# Reading a minibinder's interface with a DUF4625 protein

The target is a DUF4625 domain-containing protein from Marinilabiliaceae, and the sequence may cover just one domain of it.

Target sequence: MKNLKYILGLLLIALTMACSKDDGDKKSPHVTIIAPVENQEFARGGIMKLDAVFEDDVALKECRVNLEFVEALPVAQGASLKGIDTPWEPEEMVIPLSETVQEVKELVLFGGNIPYNIQSGYYRLKFDIYDLAKNPARAELIIIIE

Starting binder, 65 residues: QHHQQQAEQERAERRLLRRLNEYLREFAREAAAGKATAQSAQRQRAVQEAYQRIRLRMLERRQQQ

This is the structural model for those sequences.
């Protein structure tokens, strides 16, 4: 399991993405990420867009989206001649939600284009979903910025 | 109050199911045109799962009434 260390450091992610928490707690909200997909590749200068469906038994409130650097790409043929780029650390994005179900379609993540002067690599998109009763749920997926 | 909330919830769910069906029709057109990709297949699975989950939620609510 050669991707295991990327996931084992955040063991809770797989359980959350597998819907185990939503299955065990009907009060917690649920999110289905339609896009991006796991391991989707994005170019620096490109745009990440979210397609997702949110659900809650009572009433949704918001989704907070964060990006976390996981590790650099393996094999850097023709390594960059630039200095060390640093991980992309955009500000947390807040998506307001309402009702008991809501679709988000083609929502640009983190305000626009991926900067050029950031570390390429594996990143974790983290979604924290809250309902009005403050019952949190989490979803995550790995994307690749090149 | 309770019935009003349930009616609003059902309307929102039906709207969402219609939009999910639009995704599914789009995926079917892509496949018929020979343009399906691994990425589009992953998206299709996610949409199908969301559709099924919402249908189940509606069915369960009916059975409790």
């Amino acid at each position: 399991m050669k991707n295991l260390k990327y996931i084992l450091g955040l063991l809770l992610i797989a359980l959350t993405m597998a819907c185990s928490k939503d299955d065990g707690d009907k009060k917690s909200p649920h999110v289905t990420i339609i896009a991006p997909v796991e391991n989707q590749e994005f170019a620096r200068g490109g745009i990440m867009k979210l397609d997702a469906v949110f659900e809650d038994d009572v009433a949704l409130k918001e989704c907070r989206v964060n990006l976390e650097f996981v590790e650099a790409l393996p094999v850097a043929q023709g390594a960059s001649l630039k200095g060390i780029d640093t991980p992309w650390e955009p500000e947390e994005m807040v998506i307001p939600l309402s009702e008991t179900v809501q679709e988000v379609k083609e929502l640009v993540l983190f305000g626009g284009n991926i900067p050029y002067n950031i570390q390429s690599g594996y990143y974790r998109l983290k979604f924290d979903i809250y309902d009005l009763a403050k019952n949190p749920a989490r979803a995550e997926l790995i994307i690749i910025i090149e | 109050q309770h019935h009003q909330q349930q009616a609003e919830q059902e309307r929102a769910e039906r709207r969402l199911l219609r939009r999910l069906n639009e995704y599914l029709r789009e995926f079917a057109r892509e496949a018929a045109a020979g343009k399906a990709t691994a990425q589009s297949a992953q998206r299709q699975r996610a949409v199908q799962e969301a559709y099924q989950r919402i249908r189940l939620r509606m069915l369960e609510r009916r059975q409790q009434q």

The target's site is a face of strands bearing nonpolar I34, V53 and V101, polar H30 and T32, and acidic D51, E55 and E103. Its bordering loops supply V37, D57, E99 and T100. Two binder helices lie against it.

Every structure here is predicted, and every verdict on binding is computed from those structures, not measured.

## 1. Q9→E

Q: Binder Q9, in helix 1, rests on target T100. Would Q9→E make the binder better?

A: Probably, yes: predicted binding improves, and the substitution stays. E9 still rests on T100, while binder R53 gains contact with target E55, and binder R57 with target V101. These contacts do not explain why an acid helps.

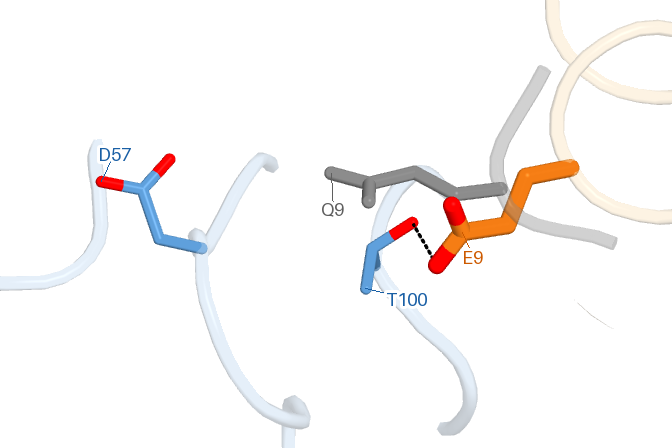
Q9→E near target D57 and T100, with the old side chain gray, the new one orange and target residues blue. The close-ups each come from a single predicted structure, whose polar contacts are dashed; the description keeps to bonds found in a majority of the models.

## 2. A46→K

Q: Binder A46, in helix 2, sits against target I34. Any binding penalty from A46→K?

A: Yes, a large predicted penalty. The lysine reaches target T32, I33 and I34, but binder Y23 loses I34. A long, charged side chain probably crowds this nonpolar spot.

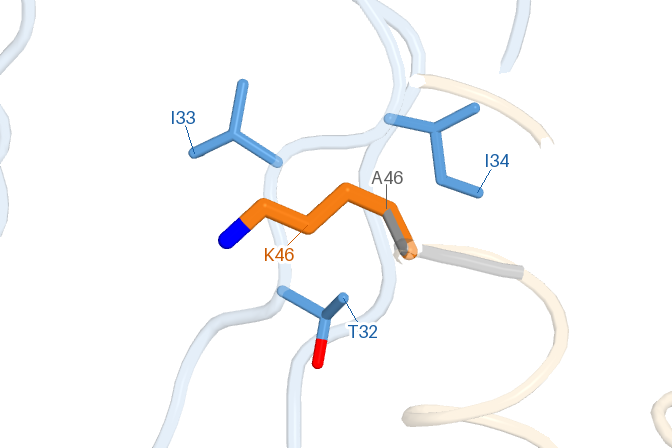
A46→K with target T32, I33 and I34.

## 3. R53→G and R57→A

Q: In helix 2, binder R53 hydrogen-bonds to target H30 and pairs with E55. Binder R57 pairs with target D57 and bonds to the D56 backbone. How does the R53→G, R57→A variant stack up against the best design so far?

A: Far behind in predicted binding, with no reliable placement on the target. Removing two positive charges from an acidic patch is a likely cause, and glycine may also loosen the helix.

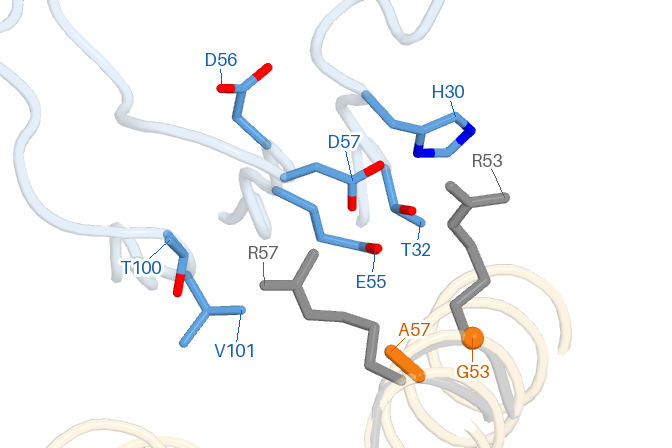
R53→G and R57→A, overlaid on the earlier pose, near target H30, E55, D56 and D57.

## 4. L20→K and A50→L

Q: Binder L20, in helix 1, grazes target I34 and V53, while binder A50, in helix 2, nestles against target T32 and V53. Would L20→K with A50→L improve things?

A: Probably not; it looks much worse. K20 finds no lasting partner. L50 keeps alanine's contacts, but binder R53 and I54 stop packing against target E55. Either the new charge or the added bulk could be responsible.

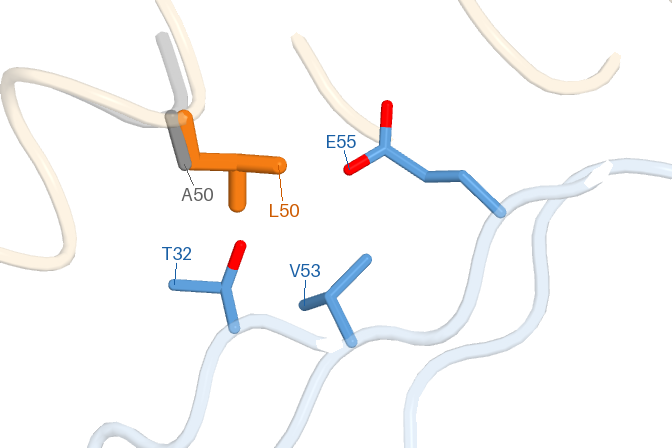
A50→L with target T32, V53 and E55, the old binder overlaid on the new pose.

## 5. L16→Y and E49→Q

Q: Binder L16, in helix 1, lies against target V53 and E103, and binder E49, in helix 2, only brushes target H30. Is there a cost to L16→Y with E49→Q?

A: Yes, a heavy predicted cost, and the model cannot place the binder with confidence. Tyrosine may be too large for the space, though the two substitutions cannot be judged separately.

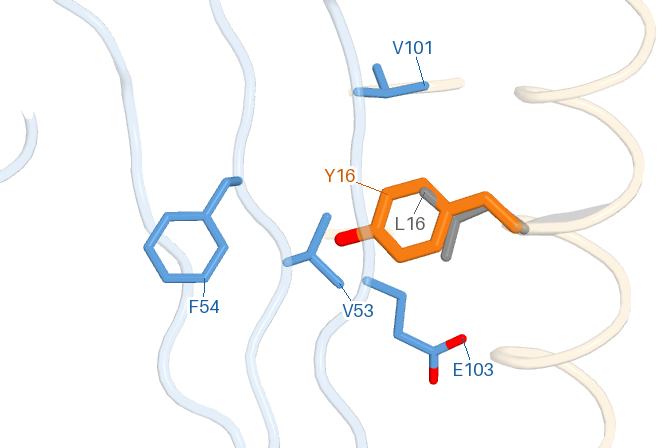
L16→Y, overlaid on the earlier pose, near target V53, F54, V101 and E103.

## 6. Y23→M

Q: Binder Y23, in helix 1, leans on target I34 and hydrogen-bonds to D51. How does the Y23→M variant compare with the best design so far?

A: It is predicted to fall behind. The binder adopts a different pose, with M23 against target E55. Methionine has neither ring nor hydroxyl, so tyrosine probably helps fix the binder's position.

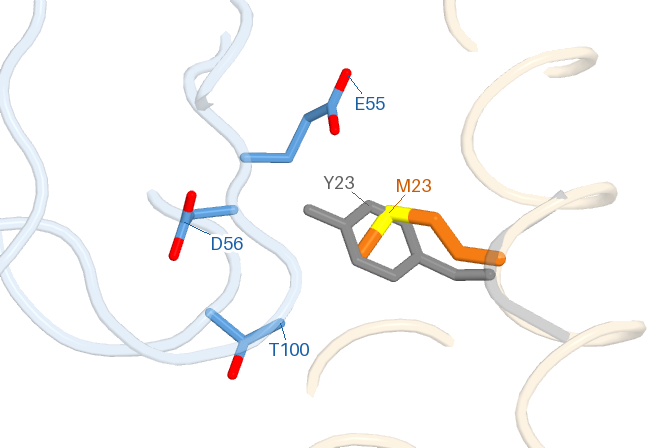
Y23→M near target E55, D56 and T100, the old binder overlaid on the new pose.

## 7. R19→I and R57→E

Q: Binder R19, in helix 1, forms a salt bridge with target E103, as binder R57 does with target D57. Would R19→I with R57→E help?

A: Probably not; it looks far worse, and no trustworthy pose emerges. Isoleucine cannot pair with an acid, and glutamate would face like charges, so either could contribute.

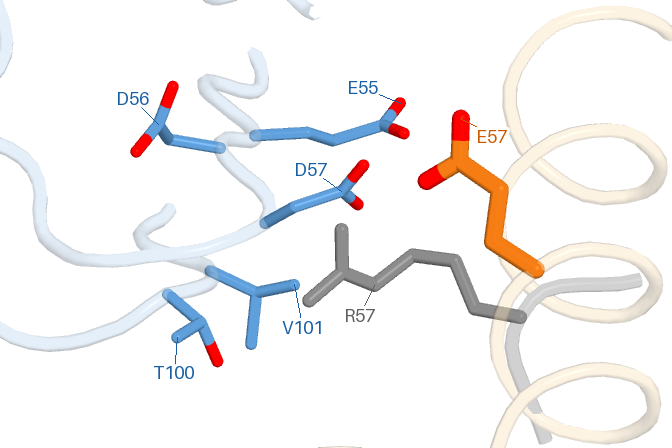
R57→E, overlaid on the earlier pose, near target E55, D56 and D57.

## 8. E13→Q and A50→L

Q: Binder E13, in helix 1, contacts target V101, and binder A50 meets target T32 and V53. Any penalty from E13→Q with A50→L?

A: Yes, predicted binding drops sharply. Q13 only skims V101, and L50 extends to target E55. The pose shifts, with binder Q39 and Q42 losing target V37, and binder R43 losing target I34. Both variants containing L50 fare badly, which suggests crowding, although neither isolates it.

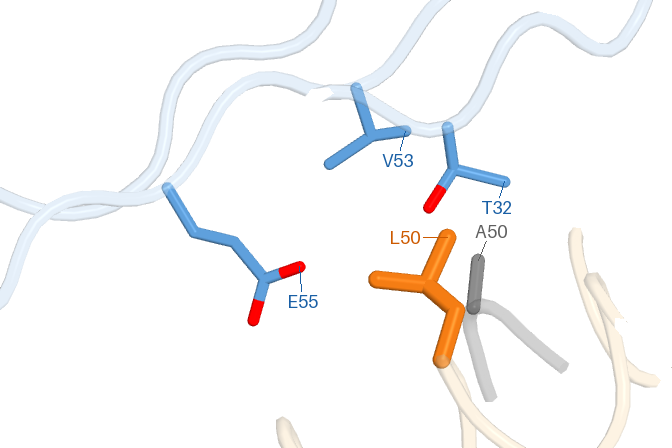
A50→L with target T32, V53 and E55.

## 9. Q6→N and L16→V

Q: In helix 1, binder Q6 has no lasting target contact, while binder L16 touches target V53 and E103. Where does the Q6→N, L16→V variant stand against the best design so far?

A: Ahead of it in predicted binding, so both substitutions join E9. N6 remains unengaged, but V16 touches target V53, V101, Q102 and E103. Binder R15 gains a salt bridge to target E99, binder Y23 reaches target K105, and binder I54 reaches target V101. The shorter valine may let the helix settle closer, though a role for N6 cannot be excluded.

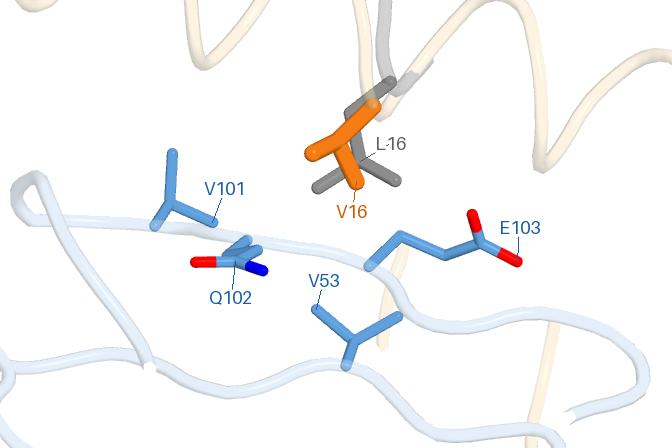
L16→V with target V53, V101, Q102 and E103.

## 10. R19→Y and R43→Q

Q: Binder R19 pairs with target E103. Binder R43, in helix 2, lies across target I34 and V37 and pairs with D51. Would R19→Y with R43→Q be an improvement?

A: Probably not; it looks much worse. Neither new residue holds on to the target, the pose shifts, and binder A46 loses target I34. The loss of two salt bridges is the likely reason.

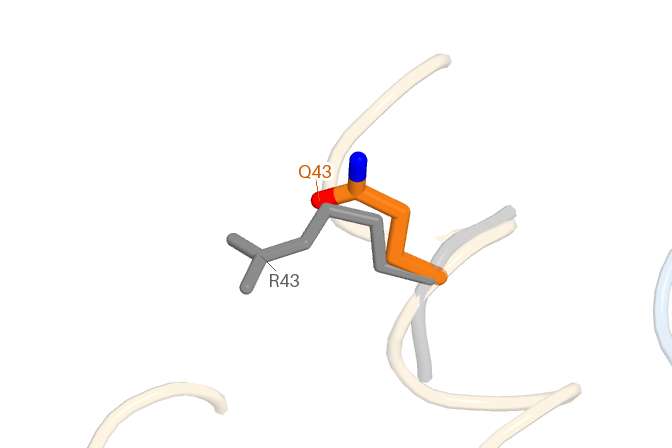
R43→Q, the old binder overlaid on the new pose, with no target residue near enough to draw.

## 11. R43→E

Q: Binder R43 has its charged tip at target D51. Does R43→E carry a binding penalty?

A: Yes, a severe one in the prediction, which yields no dependable pose. Reversing the charge probably turns attraction to D51 into repulsion.

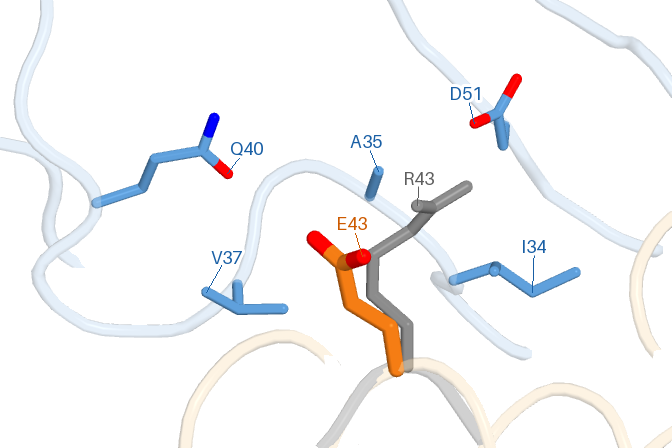
R43→E, overlaid on the earlier pose, near target I34, V37 and D51.

## 12. A12→P and Q42→G

Q: Binder A12, in helix 1, lightly touches target E99 and V101, and binder Q42, in helix 2, rests on target V37. How does the A12→P, Q42→G variant stack up?

A: Far behind the best design so far in predicted binding. P12 contacts E99, while G42 lets go of the target. New hydrogen bonds appear elsewhere, but binder R43 loses its salt bridge to target D51. Proline and glycine both tend to destabilize helices, so either may disturb the fit.

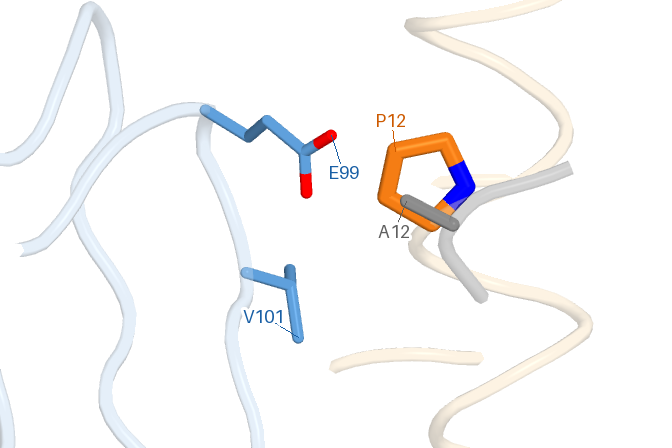
A12→P with target E99 and V101.

## 13. R43→F

Q: Besides pairing with target D51, binder R43 covers the target's nonpolar I34 and V37. Would R43→F make the binder better?

A: Probably not; it looks far worse, and the binder's placement becomes uncertain. A ring could suit those nonpolar neighbors, but it apparently cannot replace the charge pair.

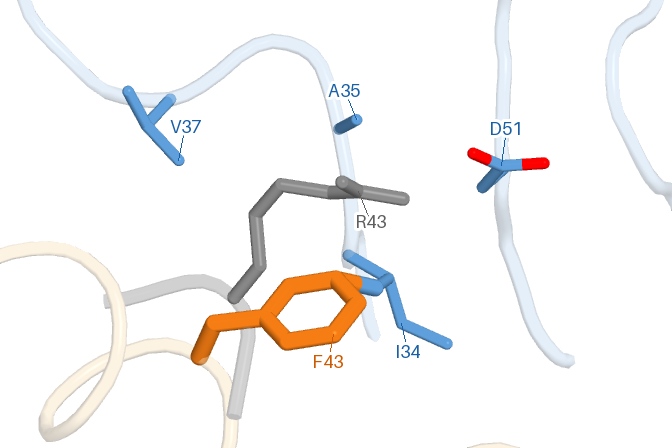
R43→F near target I34, A35, V37 and D51.

## 14. R43→M

Q: Binder R43 reaches past target I34 and V37 to D51 with a long, flexible side chain. Any cost from R43→M, which is also flexible?

A: Yes, a large computed cost. M43 touches target I33 and I34 but not D51, and binder Y23 loses its hydrogen bond to that aspartate too. Every replacement tried at position 43 lacks a positive charge, which probably explains their shared decline.

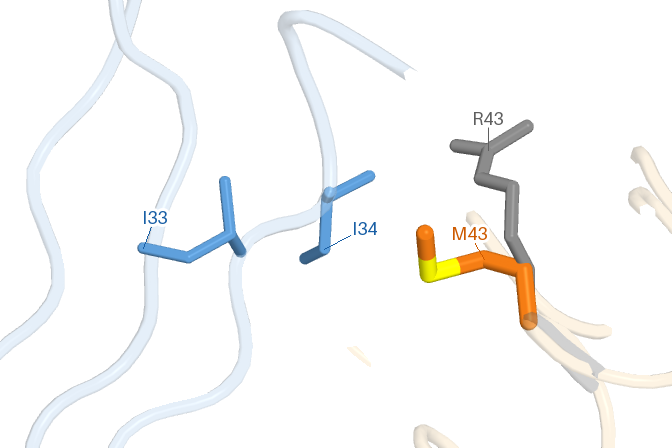
R43→M with target I33 and I34, the old binder overlaid on the new pose.

## 15. R19→S and R53→W

Q: Binder R19 pairs with target E103, and binder R53 engages target H30 and E55. How does the R19→S, R53→W variant compare with the best design so far?

A: It is predicted to trail badly, with no convincing pose. Two salt bridges are removed and a bulky ring is added, and any of these changes could matter.

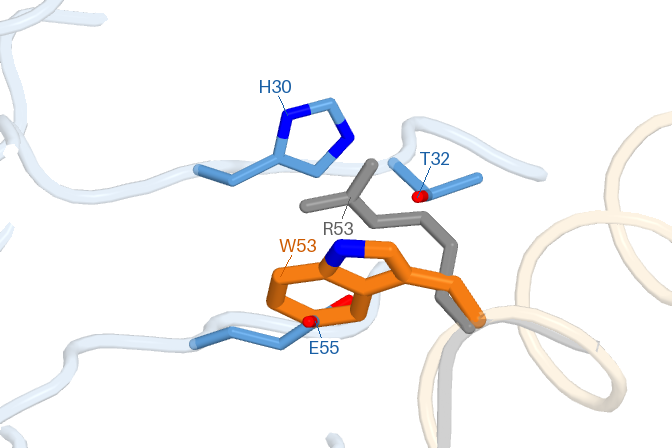
R53→W, overlaid on the earlier pose, near target H30, T32 and E55.

## 16. R19→D

Q: Binder R19 both packs against target E103 and balances its charge. Would R19→D help?

A: Probably not; it looks much worse, and the model settles on no reliable pose. Aspartate likely repels E103. Isoleucine, tyrosine and serine also forfeit this salt bridge, though each came with a second substitution.

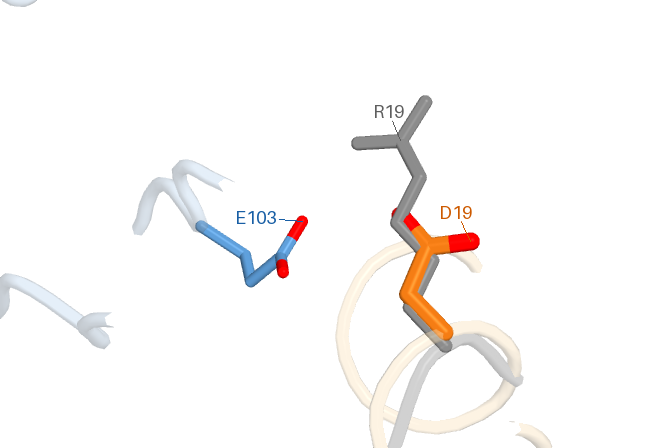
R19→D, overlaid on the earlier pose, near target E103.

## 17. E9→R and Y23→F

Q: Binder E9 rests on target T100. Binder Y23 contacts target I34, D51 and K105, and hydrogen-bonds to D51. Any binding penalty from E9→R with Y23→F?

A: Yes, a steep predicted penalty. Both new residues keep the old packing, but F23 has no hydroxyl for D51. Binder R43 also loses its salt bridge to D51, and binder R57 its hydrogen bonds to target D56 and T100. The hydroxyl may organize the contacts around D51, but the charge reversal at position 9 could be responsible instead.

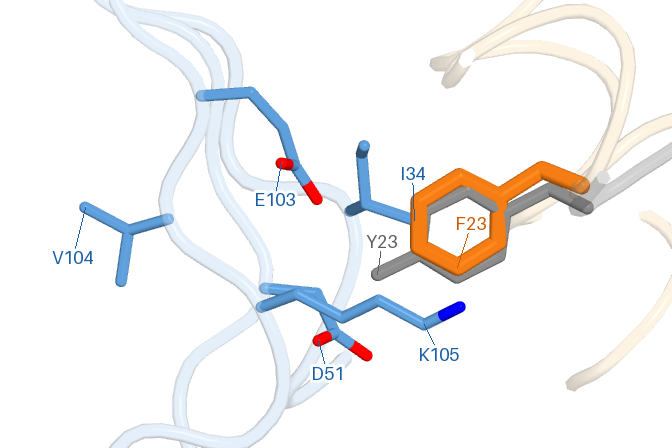
Y23→F near target I34, D51 and K105.

## What this target wants

The best design overall is variant 9, carrying Q6→N, Q9→E and L16→V. It is predicted to bind far better than the start, with a confidently modelled interface.

Final sequence: QHHQQNAEEERAERRVLRRLNEYLREFAREAAAGKATAQSAQRQRAVQEAYQRIRLRMLERRQQQ

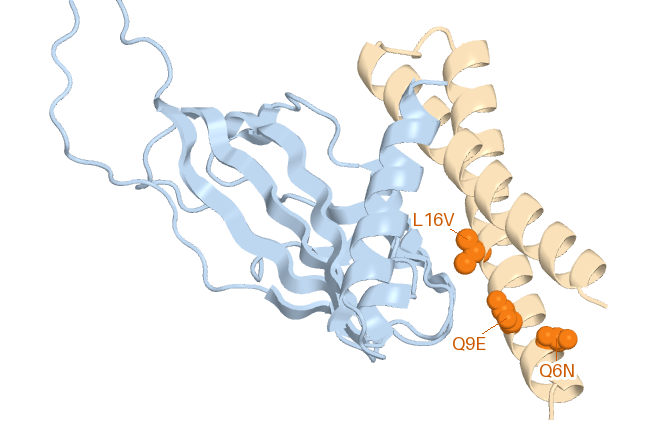
The final complex, target pale blue and binder pale orange, with side chains that differ from the start as orange spheres.

The predictions favor arginines facing the target's acids. The clearest cases are binder R43 at target D51 and binder R19 at target E103. Binder R53 and R57, by the target's H30 and its E55 to D57 stretch, also look valuable, though neither was changed alone.

Against the target's T32, I34, V53 and V101, they favor compact nonpolar side chains: alanine at binder position 46 and, less certainly, alanine at 50 and valine at 16. They also favor tyrosine at binder position 23, spanning target I34 and D51, and glutamate over glutamine at 9.

They disfavor neutralizing or reversing the interface arginines, adding bulk where the helices lie close to the strands, and probably placing proline or glycine within those helices.